Fitting a minibinder to a bacterial probable Fe(2+)-trafficking protein

The site on this bacterial probable Fe(2+)-trafficking protein posed a mixed chemical problem. Its helices presented aromatic and aliphatic side chains, while the neighbouring loops offered proline rings and backbone groups, and glutamates lay among them. A binder had to cover the oily surface without leaving polar groups stranded away from water. Nothing was tested at the bench: all structures and effects on binding described here were computed.

The target sequence was: MARMVFCQVLKREAPALEEAPYPGELGQRIIDNVSAEGWKQWLERLTTIINENRLSTADPGSLELIEKHMIGFLFDEGDYGGLPSGFVPQGQKK

The starting minibinder, 94 residues long, was: GYRPVTIPFAYPSYEGGEEEIYGGIVTFEVAESISPAEIIMIIMIILKLAKDAKLSAKEVREFIYLVQEKLKNKKDATLRDIREAFQEFLRLRQ

Folding the sequences together gives this model.
């Protein structure tokens, strides 16, 4: 039994994810609106974003921005291109 | 096989009664089939759950350790796996 969802990434019906891939209300939104293939495409995009923007998991701003990119990619919301500059030194302590 | 992946990341800490962003380094031993993008998603899930539960830096490290143990023998990483590690952590926290 293949559960189908109208995938916001693919803009067509496609097989749904087996379970939410992320916690909370965003996770519920994803499982209701993003297919398994759509999610795979997000993981491919995330790889590109990390490599091209030199994002660091040691920077909480980077993780917040990745979530923002996820929302923009999956749901066609906001501005995909607006990563903050990583050069702003805020007295980073490590 | 399995490989170690060492990741710097930032997380909140409530040890001093105030929220502070703490930097750290964690090593995951994960199946080689788990991609860098999936590892980033694992970290985002861990931090979201930790933030919601207001874990201290020490508690975050303990939670991460349980996630690592949960993933040692798996070829993929799912929200369910991380949530199970989180529930186990909460039981031990008592």

In the starting model, the binder's first helix lay across the target's helices and reached its Tyr22 and Pro23. The binder's first strand ran beside target Thr57 and Ala58, and its third helix met the target loop from Glu19 to Pro23. Each design was made from the template, meaning the best design so far, and every mutation was in the binder.

For the design with leucine in place of Pro8, threonine in place of Ile40 and histidine in place of Ile45, predicted binding strength shrank. Leu8 lost the backbone hydrogen bond to target Thr57, and Thr40 kept target Leu46 but lost Ile50. His45 still met target Tyr22 and Pro23. Looser strand pairing or a more polar helix face could have been responsible.

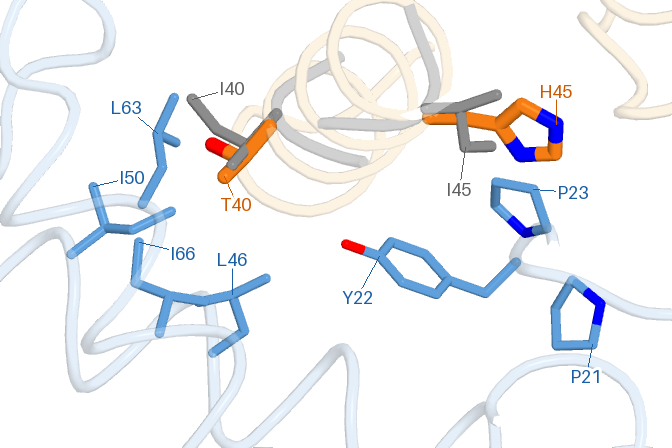
Threonine in place of Ile40 and histidine in place of Ile45 near target Tyr22, Pro23, Leu46 and Ile50, with old side chains gray, new ones orange and target residues blue. The close-ups each come from a single predicted structure, whose polar contacts are dashed; the text follows the consensus of the predictions, so the two can differ.

Arginine in place of Met41, with asparagine in place of Leu49, seemed to hurt predicted binding badly. Met41 had nestled among target Tyr22, Trp39, Leu46 and Met70, while Leu49 had covered target Pro23. The variant could not be placed reliably, so its contacts were unknown, but burying a charge in such an oily pocket would probably be costly.

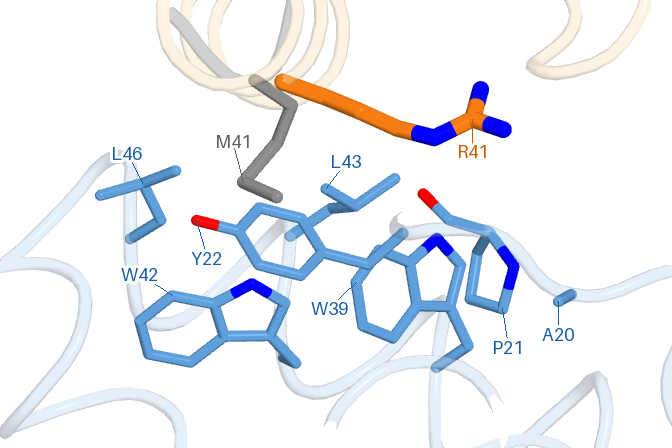
Arginine in place of Met41, overlaid on the template's pose, near target Tyr22, Trp39 and Leu46.

The binder was given leucine in place of Ile45 and alanine in place of Leu49, and a large predicted impairment followed. Leu45 retained target Pro23 but lost Tyr22, and Ala49 no longer reached Pro23. Binder Leu79 also lost target Ala20 and Tyr22, suggesting that the hydrophobic cover over this loop had loosened as a whole.

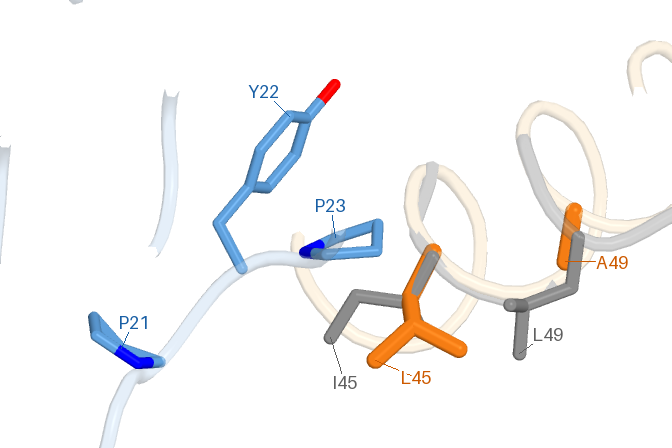
Leucine in place of Ile45 and alanine in place of Leu49 beside target Pro21, Tyr22 and Pro23.

With arginine in place of Phe9 and valine in place of Met44, modelled binding strength persisted. On the strand, Arg9 met target Ala58 instead of Thr57, and binder Pro8 lost its hydrogen bonds. On the helix, Val44 kept target Tyr22 and Ile66 but not Glu67, so a shorter nonpolar group apparently sufficed. Ties like this left the template unchanged.

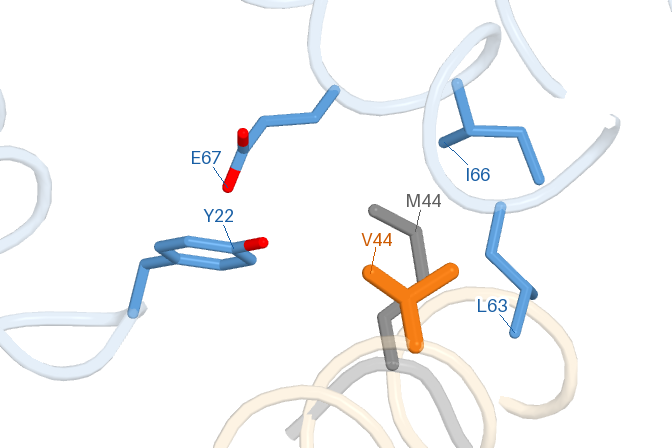
Valine in place of Met44 near target Tyr22, Ile66 and Glu67.

Phenylalanine in place of Met41, with asparagine in place of Thr78, seemed to hurt computed binding. Phe41 retained target Tyr22, Trp39 and Met70, but both it and binder Ile40 lost target Leu46. In a binder loop, Asn78 gave up a faint contact with target Glu19. A rigid ring may have fitted the pocket less well than flexible methionine.

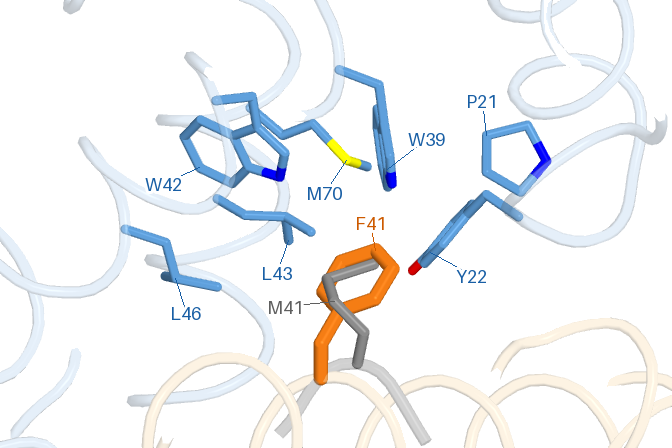
Phenylalanine in place of Met41 among target Tyr22, Trp39, Leu46 and Met70.

The binder received valine in place of Ile40 and serine in place of Thr78, with no net effect predicted. Each mutation shed one carbon while preserving the side chain's character. Val40 still lay against target Leu46 and Ile50, and Ser78 grazed target Glu19 as threonine had.

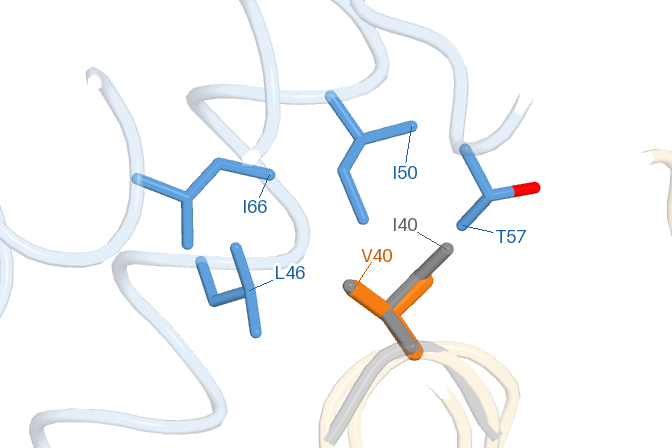
Valine in place of Ile40 near target Leu46 and Ile50.

For tryptophan in place of Met41 with valine in place of Arg83, expected binding strength fell. Trp41 hydrogen-bonded to the backbone of target Pro21 and kept Tyr22 and Trp39, but lost Leu46 and Met70. Val83, on the third helix, dropped a light contact with target Pro23. The new bond apparently did not repay the lost packing.

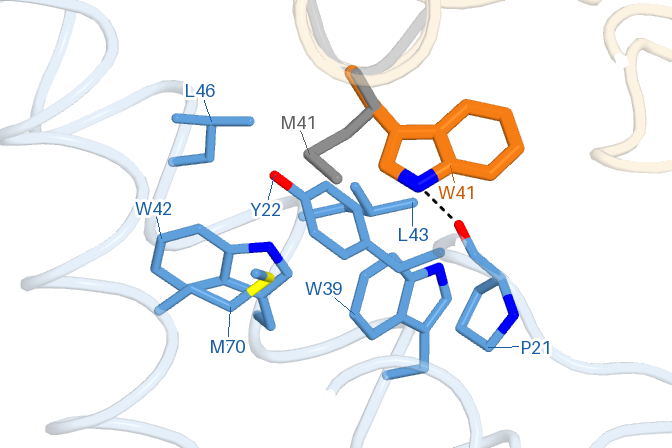
Tryptophan in place of Met41 near target Pro21, Tyr22 and Trp39.

Leucine in place of Phe9, with isoleucine in place of Leu79, seemed binding-neutral in the model. Leu9 let go of target Thr57, and the strand's hydrogen bonding shifted from binder Pro8 to Thr6. Ile79 stayed on the target loop, gaining Glu19 while losing Pro23. These exchanges may have roughly cancelled.

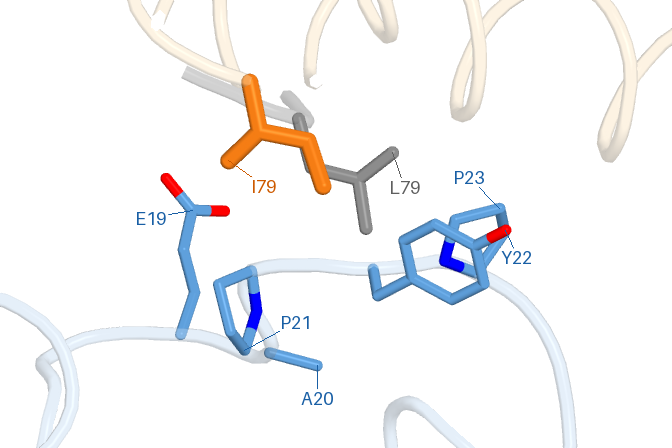
Isoleucine in place of Leu79 along the target loop from Glu19 to Pro23.

The binder took glutamine in place of Ala37 and glutamate in place of Lys48, both on the first helix, and no net change in predicted binding followed. Gln37 lost target Leu46 but hydrogen-bonded to Thr47. Glu48 lost target Tyr22 and brought its negative charge near target Glu67, a repulsion that may have offset the new bond.

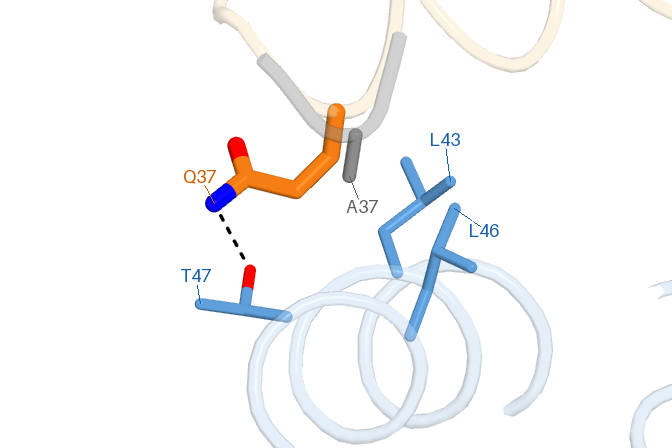
Glutamine in place of Ala37 near target Leu43, Leu46 and Thr47.

With alanine in place of Met41 and phenylalanine in place of Met44, predicted binding strength shrank sharply. Ala41 only brushed target Leu43 and Leu46. Phe44 kept target Ile66 but traded Tyr22 and Glu67 for Thr57, Ser62 and Leu63. Extra bulk a helical turn away apparently could not make up for an emptied pocket.

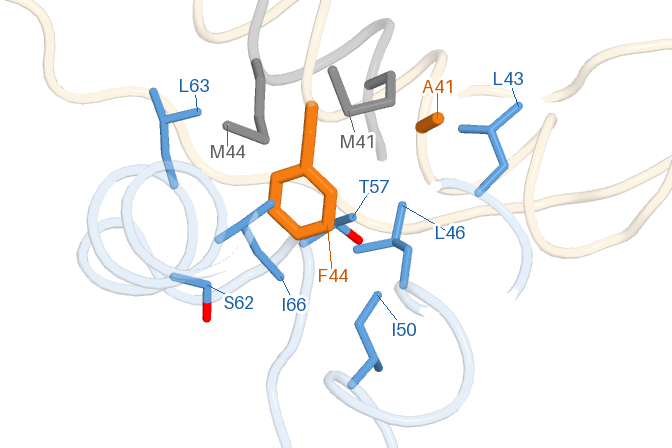
Alanine in place of Met41 and phenylalanine in place of Met44 near target Leu46, Thr57, Leu63 and Ile66.

Valine in place of Ile21, with arginine in place of Thr78, looked neutral for computed binding. Val21, on the second strand, settled more firmly against target Pro60, and Arg78 turned a glancing contact with target Glu19 into a salt bridge. Surface ion pairs compete with water, which might explain why the added contacts brought no clear gain.

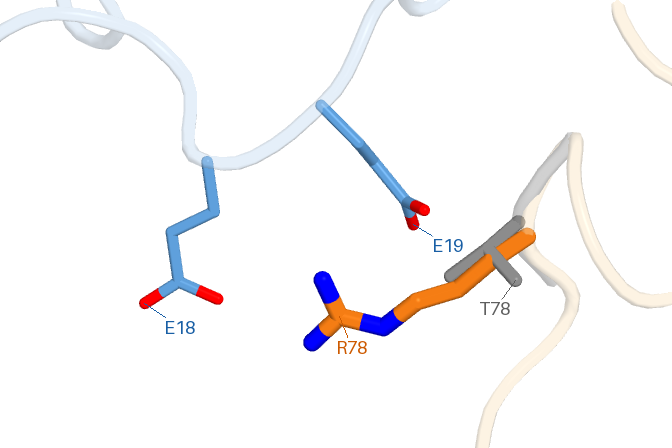
Arginine in place of Thr78 beside target Glu18 and Glu19.

The binder was changed by serine in place of Met41, isoleucine in place of Leu79 and glutamate in place of Arg80. Severe impairment was predicted. Small, polar Ser41 only skimmed target Leu43 and Leu46, Ile79 held only target Pro21, and Glu80 replaced the salt bridge to target Glu19 with like charges. Both the vacated pocket and the repulsion were plausible causes.

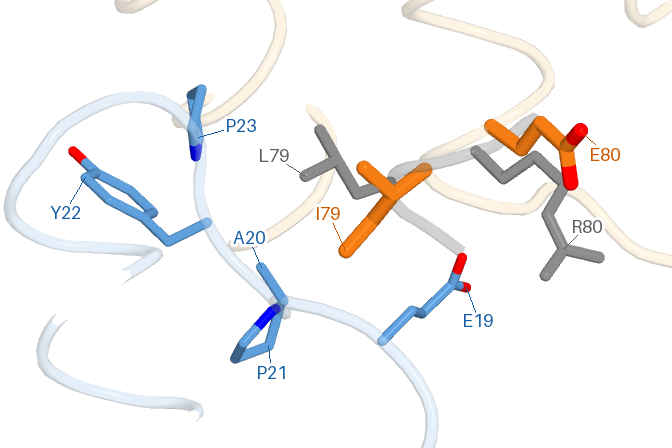
Isoleucine in place of Leu79 and glutamate in place of Arg80 near target Glu19 and Pro21.

For the design with leucine in place of Ile7 and tyrosine in place of Pro36, predicted binding strength grew. Pro36, early in the first helix, had made no lasting contact, whereas Tyr36 rested on target Ile50. Binder Leu47 gained target Leu63, although Leu7 eased away from target Thr57 and binder Ala10 lost its hydrogen bond there. New hydrophobic cover may have outweighed these losses, but neither mutation was tested alone. This design became the template.

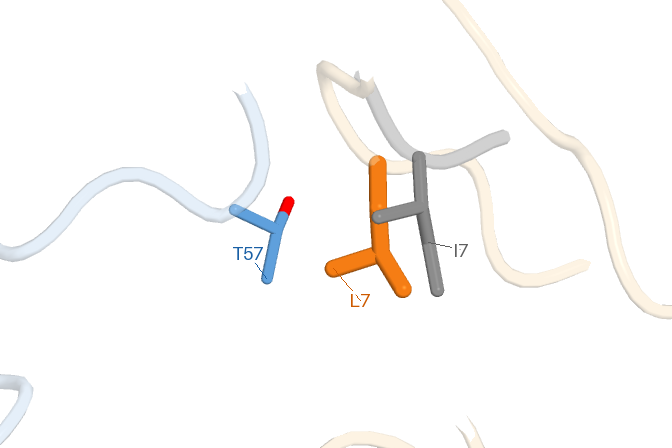
Leucine in place of Ile7 beside target Thr57.

Valine in place of Ile40, with proline in place of Ile45, seemed to hurt modelled binding greatly. Val40 now only grazed target Leu46, Ile50 and their neighbours, while Pro45 still met target Tyr22 and Pro23. Proline lacks the amide hydrogen needed within a helix, so backbone strain was a likely contributor.

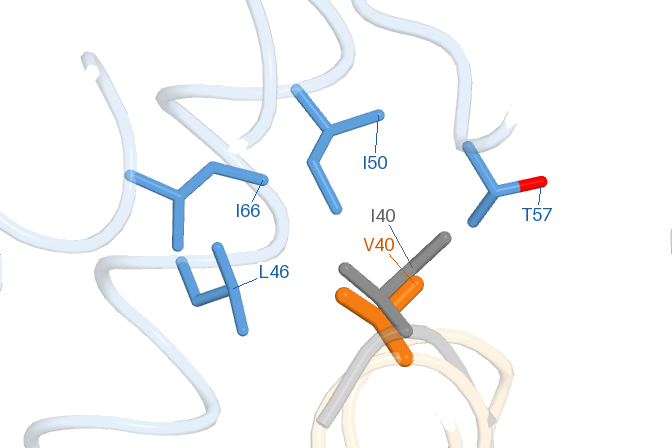
Valine in place of Ile40 near target Leu46, Ile50, Thr57 and Ile66.

The binder was given arginine in place of Gly23, valine in place of Ile40 and aspartate in place of Glu59, and predicted binding was enhanced. Where glycine had made no contact, Arg23 reached from the second strand to hydrogen-bond with the backbone of target Ala58. Val40 kept target Ile50 and exchanged Leu46 for Thr57, while position 59, on the second helix, stayed off the interface. The new bond offered a plausible but unproven explanation. All three mutations entered the template.

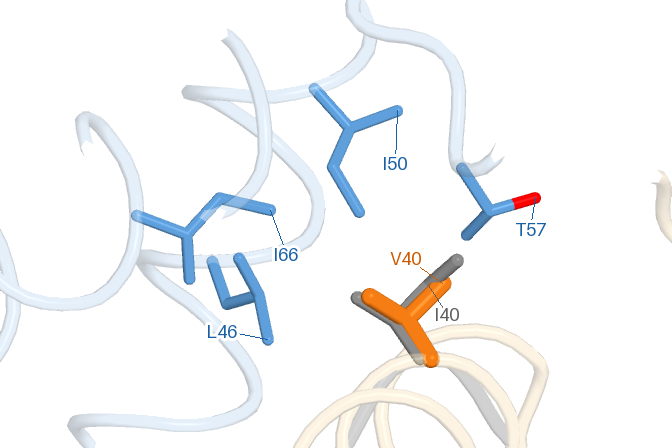
Valine in place of Ile40 among target Leu46, Ile50 and Thr57.

With arginine in place of Tyr36, arginine in place of Lys48 and tyrosine in place of Arg83, expected binding strength held steady. Arg36 lost target Ile50, whereas Arg48 added target Leu63 and a salt bridge to Glu67. Tyr83 brushed target Pro23 and Gly24 as arginine had. A gain at one end of the helix perhaps balanced a loss at the other.

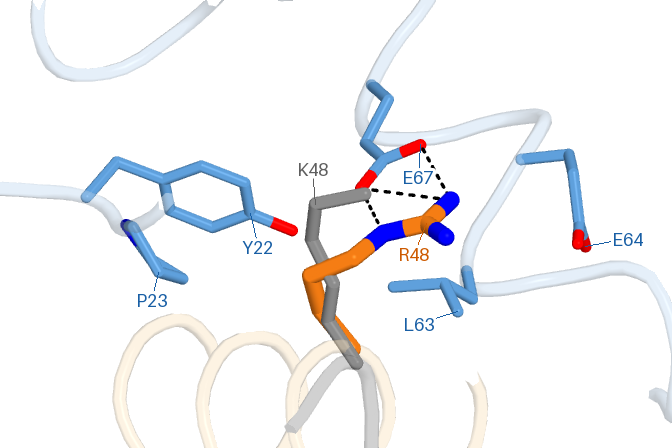
Arginine in place of Lys48 near target Tyr22, Leu63 and Glu67.

Proline in place of Ile45, with valine in place of Ile82, appeared to hurt predicted binding. Pro45 kept target Tyr22 and Pro23, and position 82, on the third helix, stayed clear of the target. However, binder Val40 lost target Ile50 and Thr57, again consistent with proline disturbing the first helix.

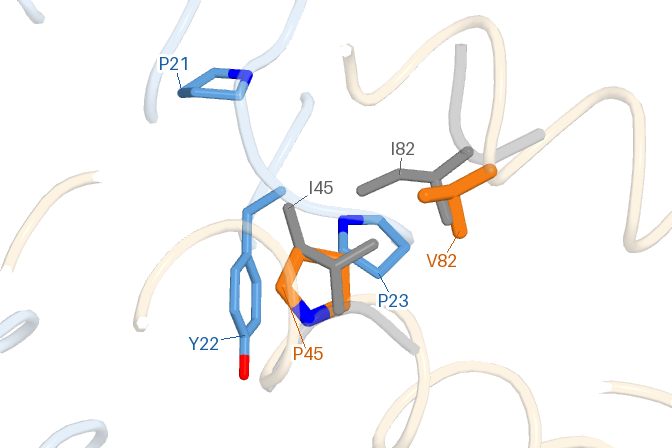
Proline in place of Ile45 and valine in place of Ile82, with target Pro21, Tyr22 and Pro23.

The binder received methionine in place of Ile39 and proline in place of Ala77, and computed binding improved. Neither position, one in the first helix and one in a loop, had a stable target contact before or after. Binder Thr78 closed onto target Glu19, while binder Leu7, Ala10 and Leu79 lost some packing. The contacts did not explain the gain, though proline may have stiffened the loop. Both mutations were carried into the template.

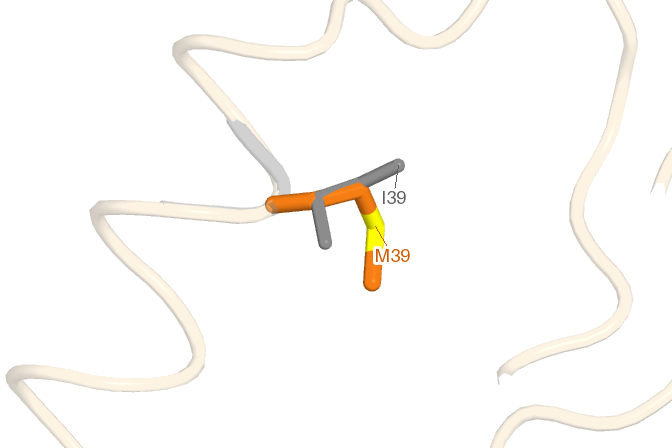
Methionine in place of Ile39, with no target residue near enough to be drawn.

For tryptophan in place of Met41 with serine in place of Arg83, predicted binding strength shrank. Trp41 again bonded to the backbone of target Pro21 and lost Leu46, this time retaining Met70. Ser83 gave up light contacts with target Pro23 and Gly24. Binder Tyr36 lost target Ile50 and binder Met44 lost target Tyr22, suggesting that the bulky ring had nudged the helix.

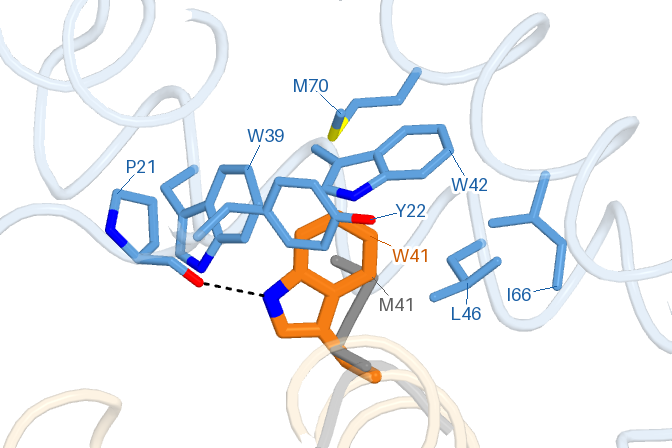
Tryptophan in place of Met41 among target Pro21, Tyr22, Trp39 and Met70.

The best design overall was therefore the template carrying Leu7, Arg23, Tyr36, Met39, Val40, Asp59 and Pro77. It was predicted to bind far better than the starting minibinder, and its interface was modelled with confidence.

Its sequence was: GYRPVTLPFAYPSYEGGEEEIYRGIVTFEVAESISYAEMVMIIMIILKLAKDAKLSAKDVREFIYLVQEKLKNKKDPTLRDIREAFQEFLRLRQ

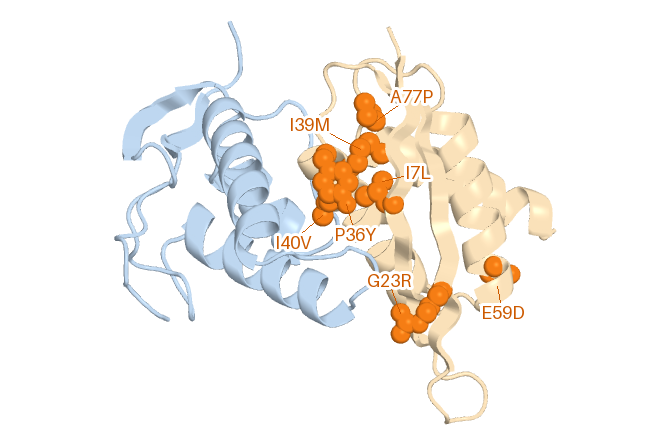
The whole final complex, with the target pale blue, the binder pale orange and side chains that differ from the start as orange spheres.

Taken together, the predictions favored a binder built around a nonpolar helix face. At its centre they preferred flexible Met41, which spanned target Tyr22, Trp39, Leu46 and Met70. Every design with a small, charged or aromatic replacement fared worse, although each carried other mutations too. They also favored binder Ile45 and Leu49 over the target's Tyr22 and Pro23 loop, backed by an aliphatic residue at binder position 79 and positive Arg80 opposite target Glu19. Binder positions 40 and 44 were more forgiving, and each tolerated valine.

Around that core, the predictions favored designs combining binder Tyr36 against target Ile50, binder Arg23 reaching the backbone of target Ala58, and binder Met39 and Pro77 outside direct contact, though none earned credit alone. Added salt bridges brought no net gain in the designs that had them. The predicted things to avoid were emptying or crowding the central pocket, uncovering target Pro23, facing target Glu19 with a negative charge, and putting proline in the middle of the binding helix.